# A minibinder against 2-amino-4-hydroxy-6-hydroxymethyldihydropteridine pyrophosphokinase

The target, a bacterial enzyme of folate synthesis: MRAVLALGSNFGERESILSSAAEALNEIGEVVALSNFLDNRPVGGPPQPNFLNAVLILETQLEPEELLRVCQAIEGVFGRNRDVQSERWGPRTLDIDLISCDGVSYKSESLTLPHPRAAERTFVLAPWLEIDGAAYLPGAGPVVELLAKLAGRDTL

The starting binder, 68 residues long: SRREMHANHLRRLQRLLEFLERYVRILNEKDRPLDRGEARRRAEQRAQALQDFRDVIEYMKELFRRNQ

Predicted complex (target, then binder):
């Protein structure tokens, strides 16, 4: 199975966190491509650390639900950025999202593929296109077209 | 063979567990300057995350045993 995974971190040593997550994923398969790390700066709102985002492609023998469980375990060890955001800053935060697995549509109580919000997320689509020029989001279309649409909402 | 494929998957999951155990030790050491209550809380959360993953490995072992 080829899985497209989106990684994000906004606390601590974000580059080291993303690199370590990719190493962890390489234990249960082969990371065949990893994008550059994209610094995603929020516009407006309360001050918060910038996200560092990446996309990787993993070749694994795990099924989608099994991969989800592994990704959740990795997140748990690193600490999730959506856990209680108190005045006490956690040292490490990691999010791993399953974007697509073999281009199939899949829905269960715990997992929806493709990721339901991927089509609106430049910080997913741009790094994905960087490592796969033919990237395609099932039910939404080619990633290059999705990115052009998002850009058009501002100027085109 | 299917038996060899399942054995390889379990080895990979075990290697990932060992990776995560080492990473948790590094994180717990980095937390040493924190307040003792906060450091303990984070260590307990990480220990639970490791245990959850051990439970995933046991689930996978049972699944593969049934399919042999």
């Amino acid at each position: 199975m080829r899985a497209v995974l989106a990684l994000g971190s906004n606390f601590g040593e974000r580059e080291s966190i993303l690199s370590s997550a990719a190493e962890a994923l390489n234990e249960i398969g082969e990371v065949v491509a990893l994008s550059n790390f994209l610094d995603n700066r929020p516009v407006g709102g309360p001050p918060q650390p910038n996200f560092l985002n990446a996309v990787l492609i993993l070749e694994t023998q795990l099924e989608p639900e099994e991969l989800l469980r592994v990704c959740q375990a990795i997140e748990g060890v690193f600490g999730r950025n959506r856990d209680v955001q108190s005045e006490r800053w956690g040292p490490r935060t990691l999010d791993i999202d399953l974007i697509s697995c073999d281009g199939v549509s899949y829905k269960s109580e715990s997992l929806t593929l493709p990721h339901p919000r991927a089509a609106e997320r430049t910080f997913v689509l741009a790094p994905w296109l960087e490592i796969d020029g033919a990237a395609y989001l099932p039910g939404a279309g080619p990633v290059v077209e999705l990115l052009a649409k998002l850009a058009g909402r501002d100027t085109l | 063979s299917r038996r060899e494929m399942h054995a390889n998957h379990l080895r990979r999951l075990q290697r990932l567990l060992e990776f995560l155990e080492r990473y948790v030790r590094i994180l717990n050491e980095k937390d040493r300057p924190l307040d003792r209550g906060e450091a303990r809380r984070r260590a307990e959360q990480r220990a639970q995350a490791l245990q959850d993953f051990r439970d995933v490995i046991e689930y996978m072992k049972e699944l593969f045993r049934r399919n042999q």

Two binder helices lie across the target helices that carry Ser20 to Ile28 and Glu66 to Phe78. The site has a nonpolar middle, including Ile28, Val70, Ala73 and Val77, bordered by charged residues such as Glu27, Glu66 and Arg69. All structures and effects on binding here come from a computer model's assessment of the interface, not from measurement.

Each candidate mutates the parent sequence, meaning the best binder so far, and is compared with it.

## The rim of the nonpolar patch

Binder Arg46 only grazes target Val77 and Pro91. What does tryptophan in place of Arg46 do?

It is predicted to destabilize the complex greatly. Tryptophan hydrogen-bonds to the backbone of target Val77, but binder Lys30 loses its salt bridge to target Glu13. A rigid ring may suit this edge less than a flexible, charged chain.

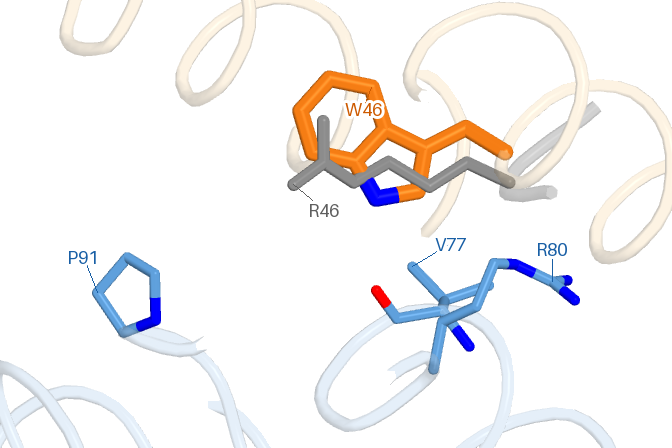
Tryptophan (orange) in place of Arg46 (gray), with target Val77, Arg80 and Pro91 (blue). Each close-up shows one of several predicted models, with close polar atoms joined by dashes; the text counts only contacts that most of the models share.

How does lysine in place of Arg46 fare beside the same target residues?

This candidate is predicted to bind more weakly. Lysine keeps the charge and still brushes target Val77, so arginine's reach or its guanidinium group probably matters too.

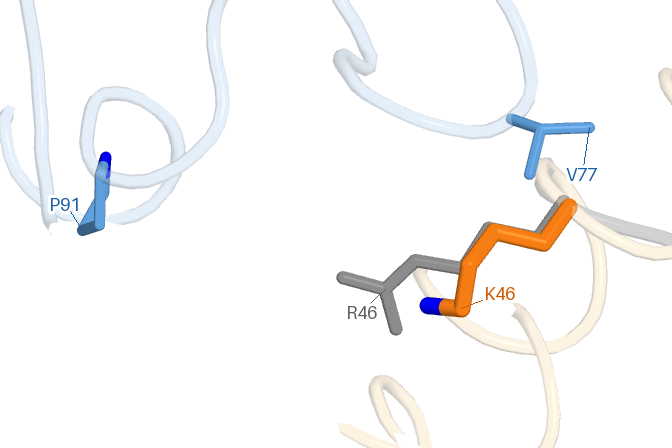
Lysine in place of Arg46, with target Val77 and Pro91.

Binder His9 rests against target Gln61. What follows from tyrosine in place of His9?

Predicted binding is far worse. Tyrosine shifts to target Leu62 and hydrogen-bonds to target Glu66, reasonable contacts that leave the decline unexplained.

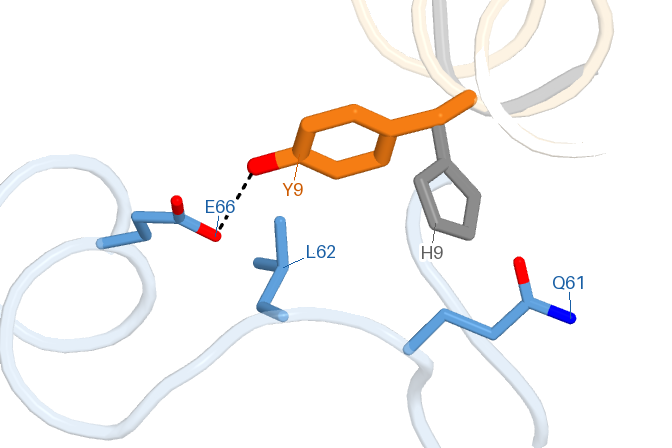
Tyrosine in place of His9, with target Gln61, Leu62 and Glu66.

Binder Tyr23 lies against target Ser20 and Phe78. What happens with glutamine in place of Tyr23?

The candidate outperforms in silico and becomes the parent sequence. Glutamine keeps only the Phe78 contact, while binder Leu16 and Leu27 reach target Val70 and Phe78, respectively. A slimmer side chain may let the helix settle closer.

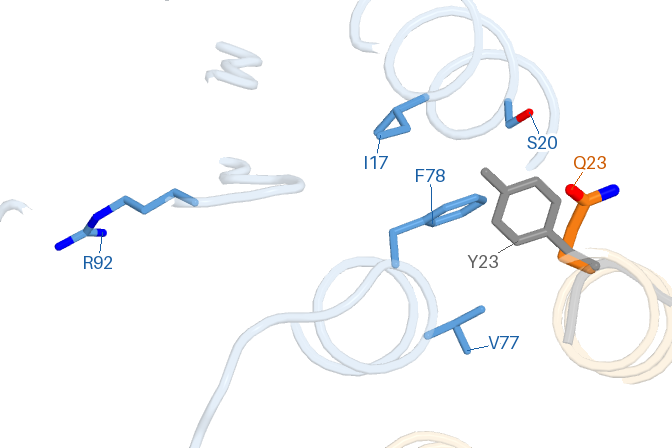
Glutamine in place of Tyr23, with target Ser20, Val77 and Phe78.

Binder Gln45 scarcely meets target Asn81. Does arginine in place of Gln45 matter?

Predicted binding is essentially unchanged, and the parent sequence stays. Arginine finds no lasting partner on the target, suggesting a peripheral position.

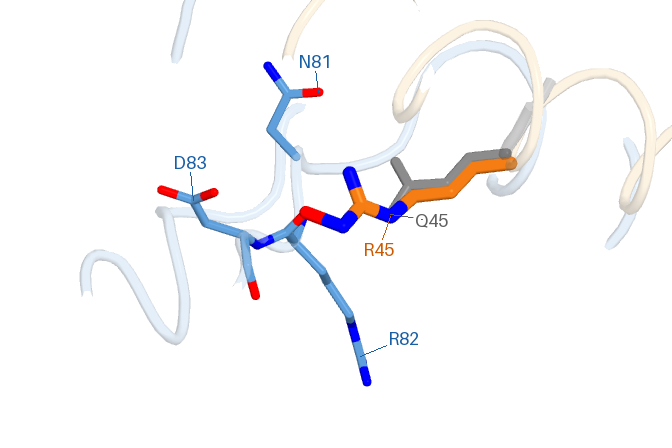
Arginine in place of Gln45, with target Asn81, Arg82 and Asp83.

## Target Val77, Phe78 and the surrounding face

Binder Arg12 touches target Ile28, binder Gln23 meets target Phe78, and binder Arg46 now leans on target Val77 and hydrogen-bonds to its backbone. What comes of lysine in place of Arg12, arginine in place of Gln23 and histidine in place of Arg46?

The result is a far poorer predicted binder that cannot be placed reliably on the target. No single mutation can be blamed.

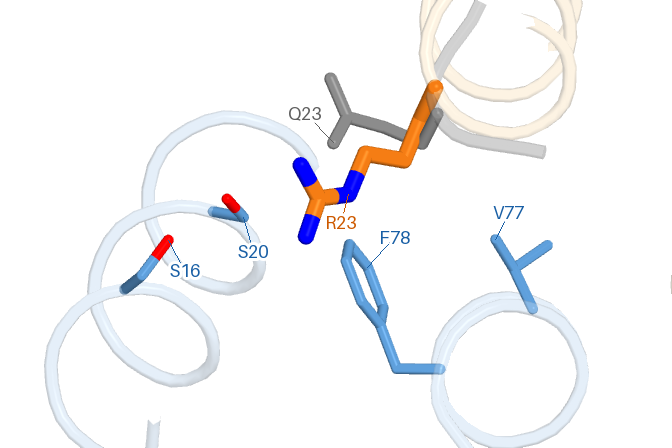
Arginine in place of Gln23, with target Ser20, Val77 and Phe78.

With binder Arg46 now engaging target Val77, how does tryptophan in place of Arg46 compare?

It again underperforms badly in silico. Tryptophan preserves both the packing and the backbone hydrogen bond, so what is missing may be arginine's charge or flexibility.

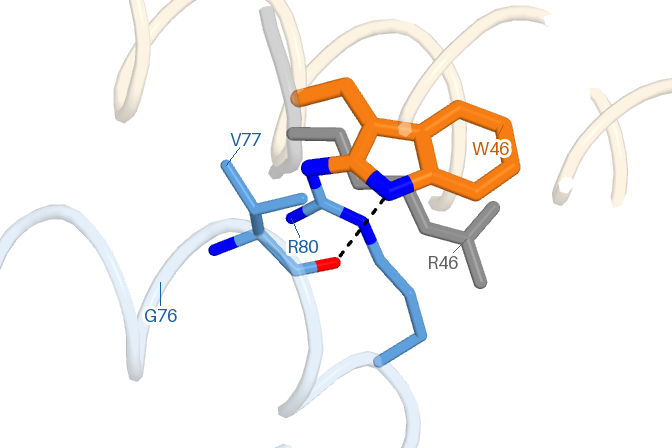
Tryptophan in place of Arg46, with target Gly76, Val77 and Arg80.

Binder Gln23, Arg46 and Met60 contact target Phe78, Val77 and Glu66, respectively. What about leucine in place of Gln23, histidine in place of Arg46 and tyrosine in place of Met60?

Together they are predicted to destabilize the complex severely. Those contacts survive, and leucine adds target Ser20 and Val77, but binder Leu20 loses target Ile74 and binder Lys30 loses its salt bridge. Removing Arg46 plausibly contributes, though its share is not isolated.

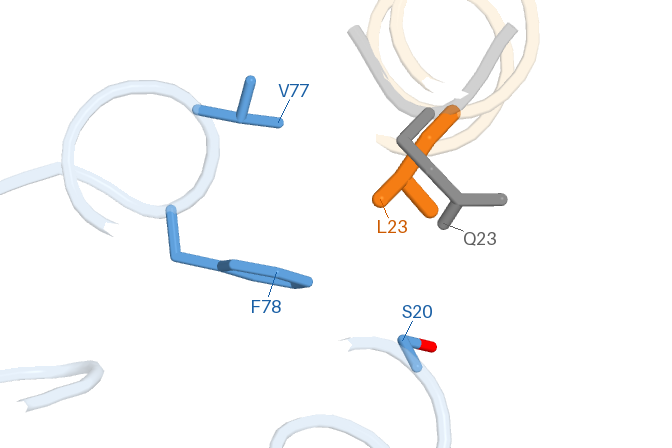
Leucine in place of Gln23, with target Ser20, Val77 and Phe78.

Binder His9 sits against target Gln61 and Leu62, while binder Met5 and Leu50 skim target Gln61 and Val77, respectively. What results from histidine in place of Met5, tryptophan in place of His9 and isoleucine in place of Leu50?

The candidate is predicted to bind far more weakly. Histidine settles against target Gln61, tryptophan meets target Leu62 and Glu66, and isoleucine remains marginal. The earlier tyrosine result hints that position 9 disfavors large rings, but these three effects cannot be separated.

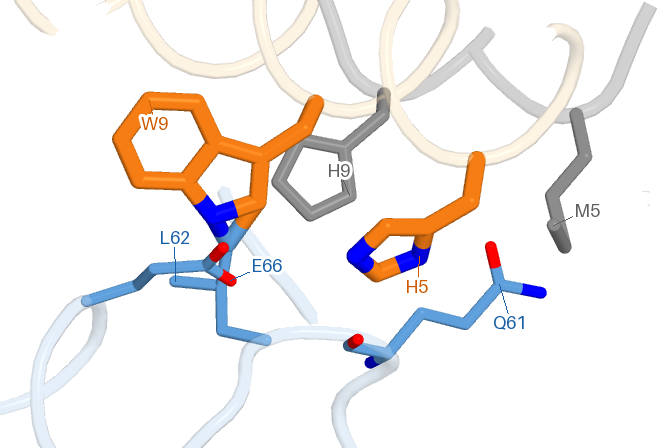
Tryptophan in place of His9 and histidine in place of Met5, with target Gln61, Leu62 and Glu66.

## The central helices and their flanks

Binder Leu16 nestles among target Ala24, Glu27, Ile28 and Val70, binder Phe53 covers target Ala73, and binder Tyr59 has no consistent target partner. What is the effect of histidine in place of Leu16, aspartate in place of Phe53 and phenylalanine in place of Tyr59?

Predicted binding falls steeply, and no dependable bound arrangement emerges. Burying polar or charged groups against nonpolar surface is a likely cost, although none of these mutations is tested alone.

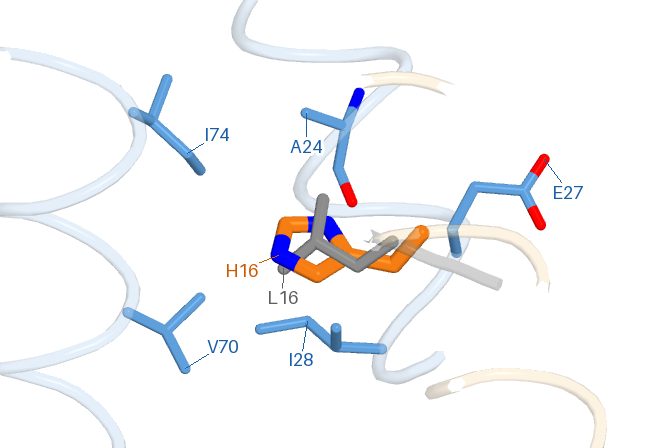
Histidine in place of Leu16, with target Ala24, Glu27, Ile28 and Val70.

Binder Gln23 and Val24 touch target Phe78 and Val77, respectively, and binder Arg41 grazes target Val84. How do phenylalanine in place of Gln23, isoleucine in place of Val24 and asparagine in place of Arg41 fare?

They make a much poorer predicted binder, whose position on the target is uncertain. Enlarging two neighboring side chains might disturb the fit, but the cause is unresolved.

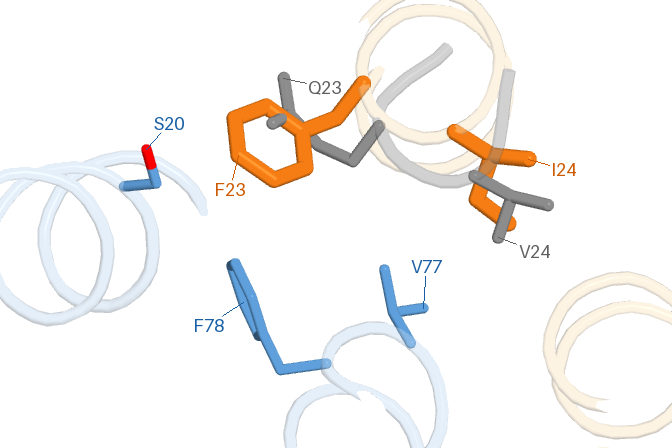
Phenylalanine in place of Gln23 and isoleucine in place of Val24, with target Ser20, Val77 and Phe78.

Binder Arg12 contacts target Ile28, while binder Arg15 and Lys30 form salt bridges with target Glu27 and Glu13. What happens with proline in place of Arg12, lysine in place of Arg15 and methionine in place of Lys30?

The trio is predicted to stabilize the complex and is carried forward. Proline retains the Ile28 contact and both salt bridges disappear, while binder His9 gains target Glu66 and binder Phe19 gains target Glu27. Proline usually strains a helix, but altered packing may compensate here. Credit belongs only to the set.

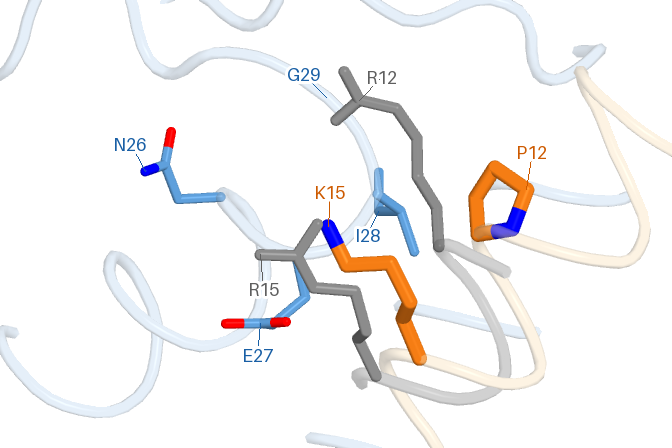
Proline in place of Arg12 and lysine in place of Arg15, with target Glu27, Ile28 and Gly29.

Binder Gln23 still meets target Phe78. What does phenylalanine in place of Gln23 do alone?

It is predicted to bind far worse, with no trustworthy placement. Together with the tyrosine comparison, this suggests that aromatic bulk fits poorly here, perhaps especially without a polar tip.

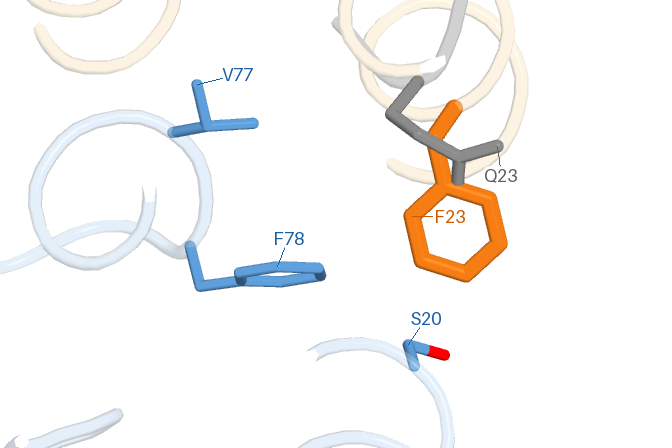
Phenylalanine in place of Gln23, with target Ser20, Val77 and Phe78.

## Along the binder's second helix

Binder Val56 touches target Arg69. How does phenylalanine in place of Val56 compare?

This candidate is predicted to bind more tightly and becomes the parent sequence. The ring spans target Glu66 and Arg69, probably covering their hydrocarbon stems, and binder Arg46 renews its packing and backbone hydrogen bond with target Val77.

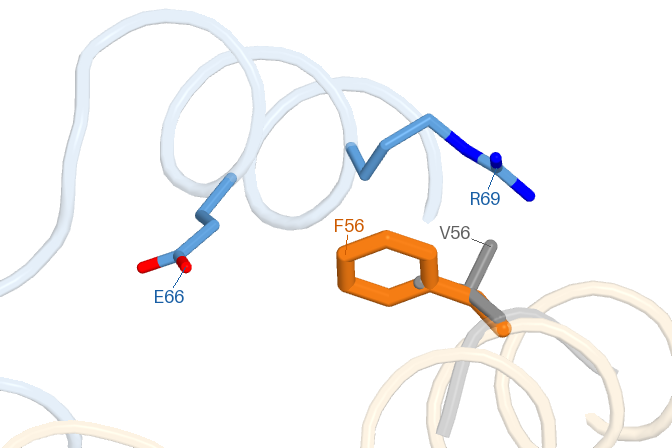
Phenylalanine in place of Val56, with target Glu66 and Arg69.

Alongside those contacts, binder His9 now touches target Leu62 and Glu66, hydrogen-bonding to the latter. What follows from asparagine in place of His9, phenylalanine in place of Arg46 and tyrosine in place of Phe56?

The combination underperforms in silico. Asparagine keeps its hydrogen bond, but neither it nor tyrosine packs against target Glu66, and phenylalanine lacks the backbone bond to target Val77. Any of these losses could contribute.

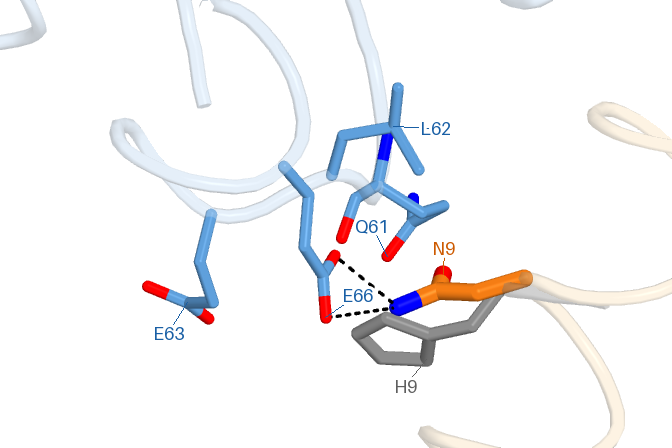
Asparagine in place of His9, with target Gln61, Leu62 and Glu66.

Binder Leu50 makes only glancing contact with target Val77. What does tyrosine in place of Leu50 change?

The candidate performs about equally in silico and is not carried forward. Tyrosine makes no persistent target contact, so this position probably contributes little.

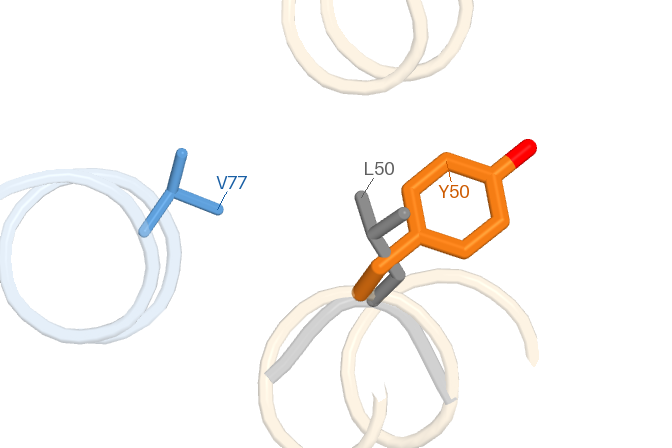
Tyrosine in place of Leu50, with target Val77.

## The whole interface

The best design overall carries Pro12, Lys15, Gln23, Met30 and Phe56. It has a confidently modelled interface and is predicted to bind far better than the starting binder.

Its sequence: SRREMHANHLRPLQKLLEFLERQVRILNEMDRPLDRGEARRRAEQRAQALQDFRDFIEYMKELFRRNQ

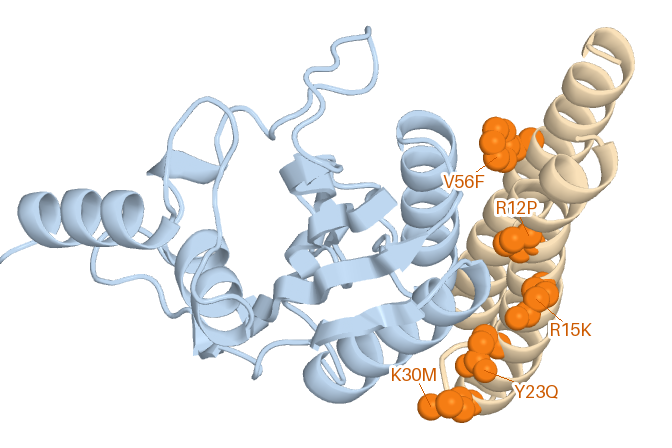
The final complex, with the target pale blue, the binder pale orange and side chains that differ from the start as orange spheres.

The predictions favor a nonpolar center on the binder: Leu16 and Phe19 around target Ala24, Leu20, Val24 and Leu27 around target Val77, and Phe53 over target Val70 and Ala73. At the borders, they favor a slim, polar glutamine at 23 beside target Phe78, arginine at 46 reaching the backbone of target Val77, a compact histidine at 9 bonding to target Glu66, and phenylalanine at 56 across target Glu66 and Arg69.

The salt bridges from binder positions 15 and 30 appear dispensable, at least alongside Pro12, and the mutations tried alone at 45 and 50 offer little. The predictions argue against aromatic rings at binder positions 23 and 46, lysine at 46, larger rings at 9 and, more tentatively, polar replacements at 16 and 53.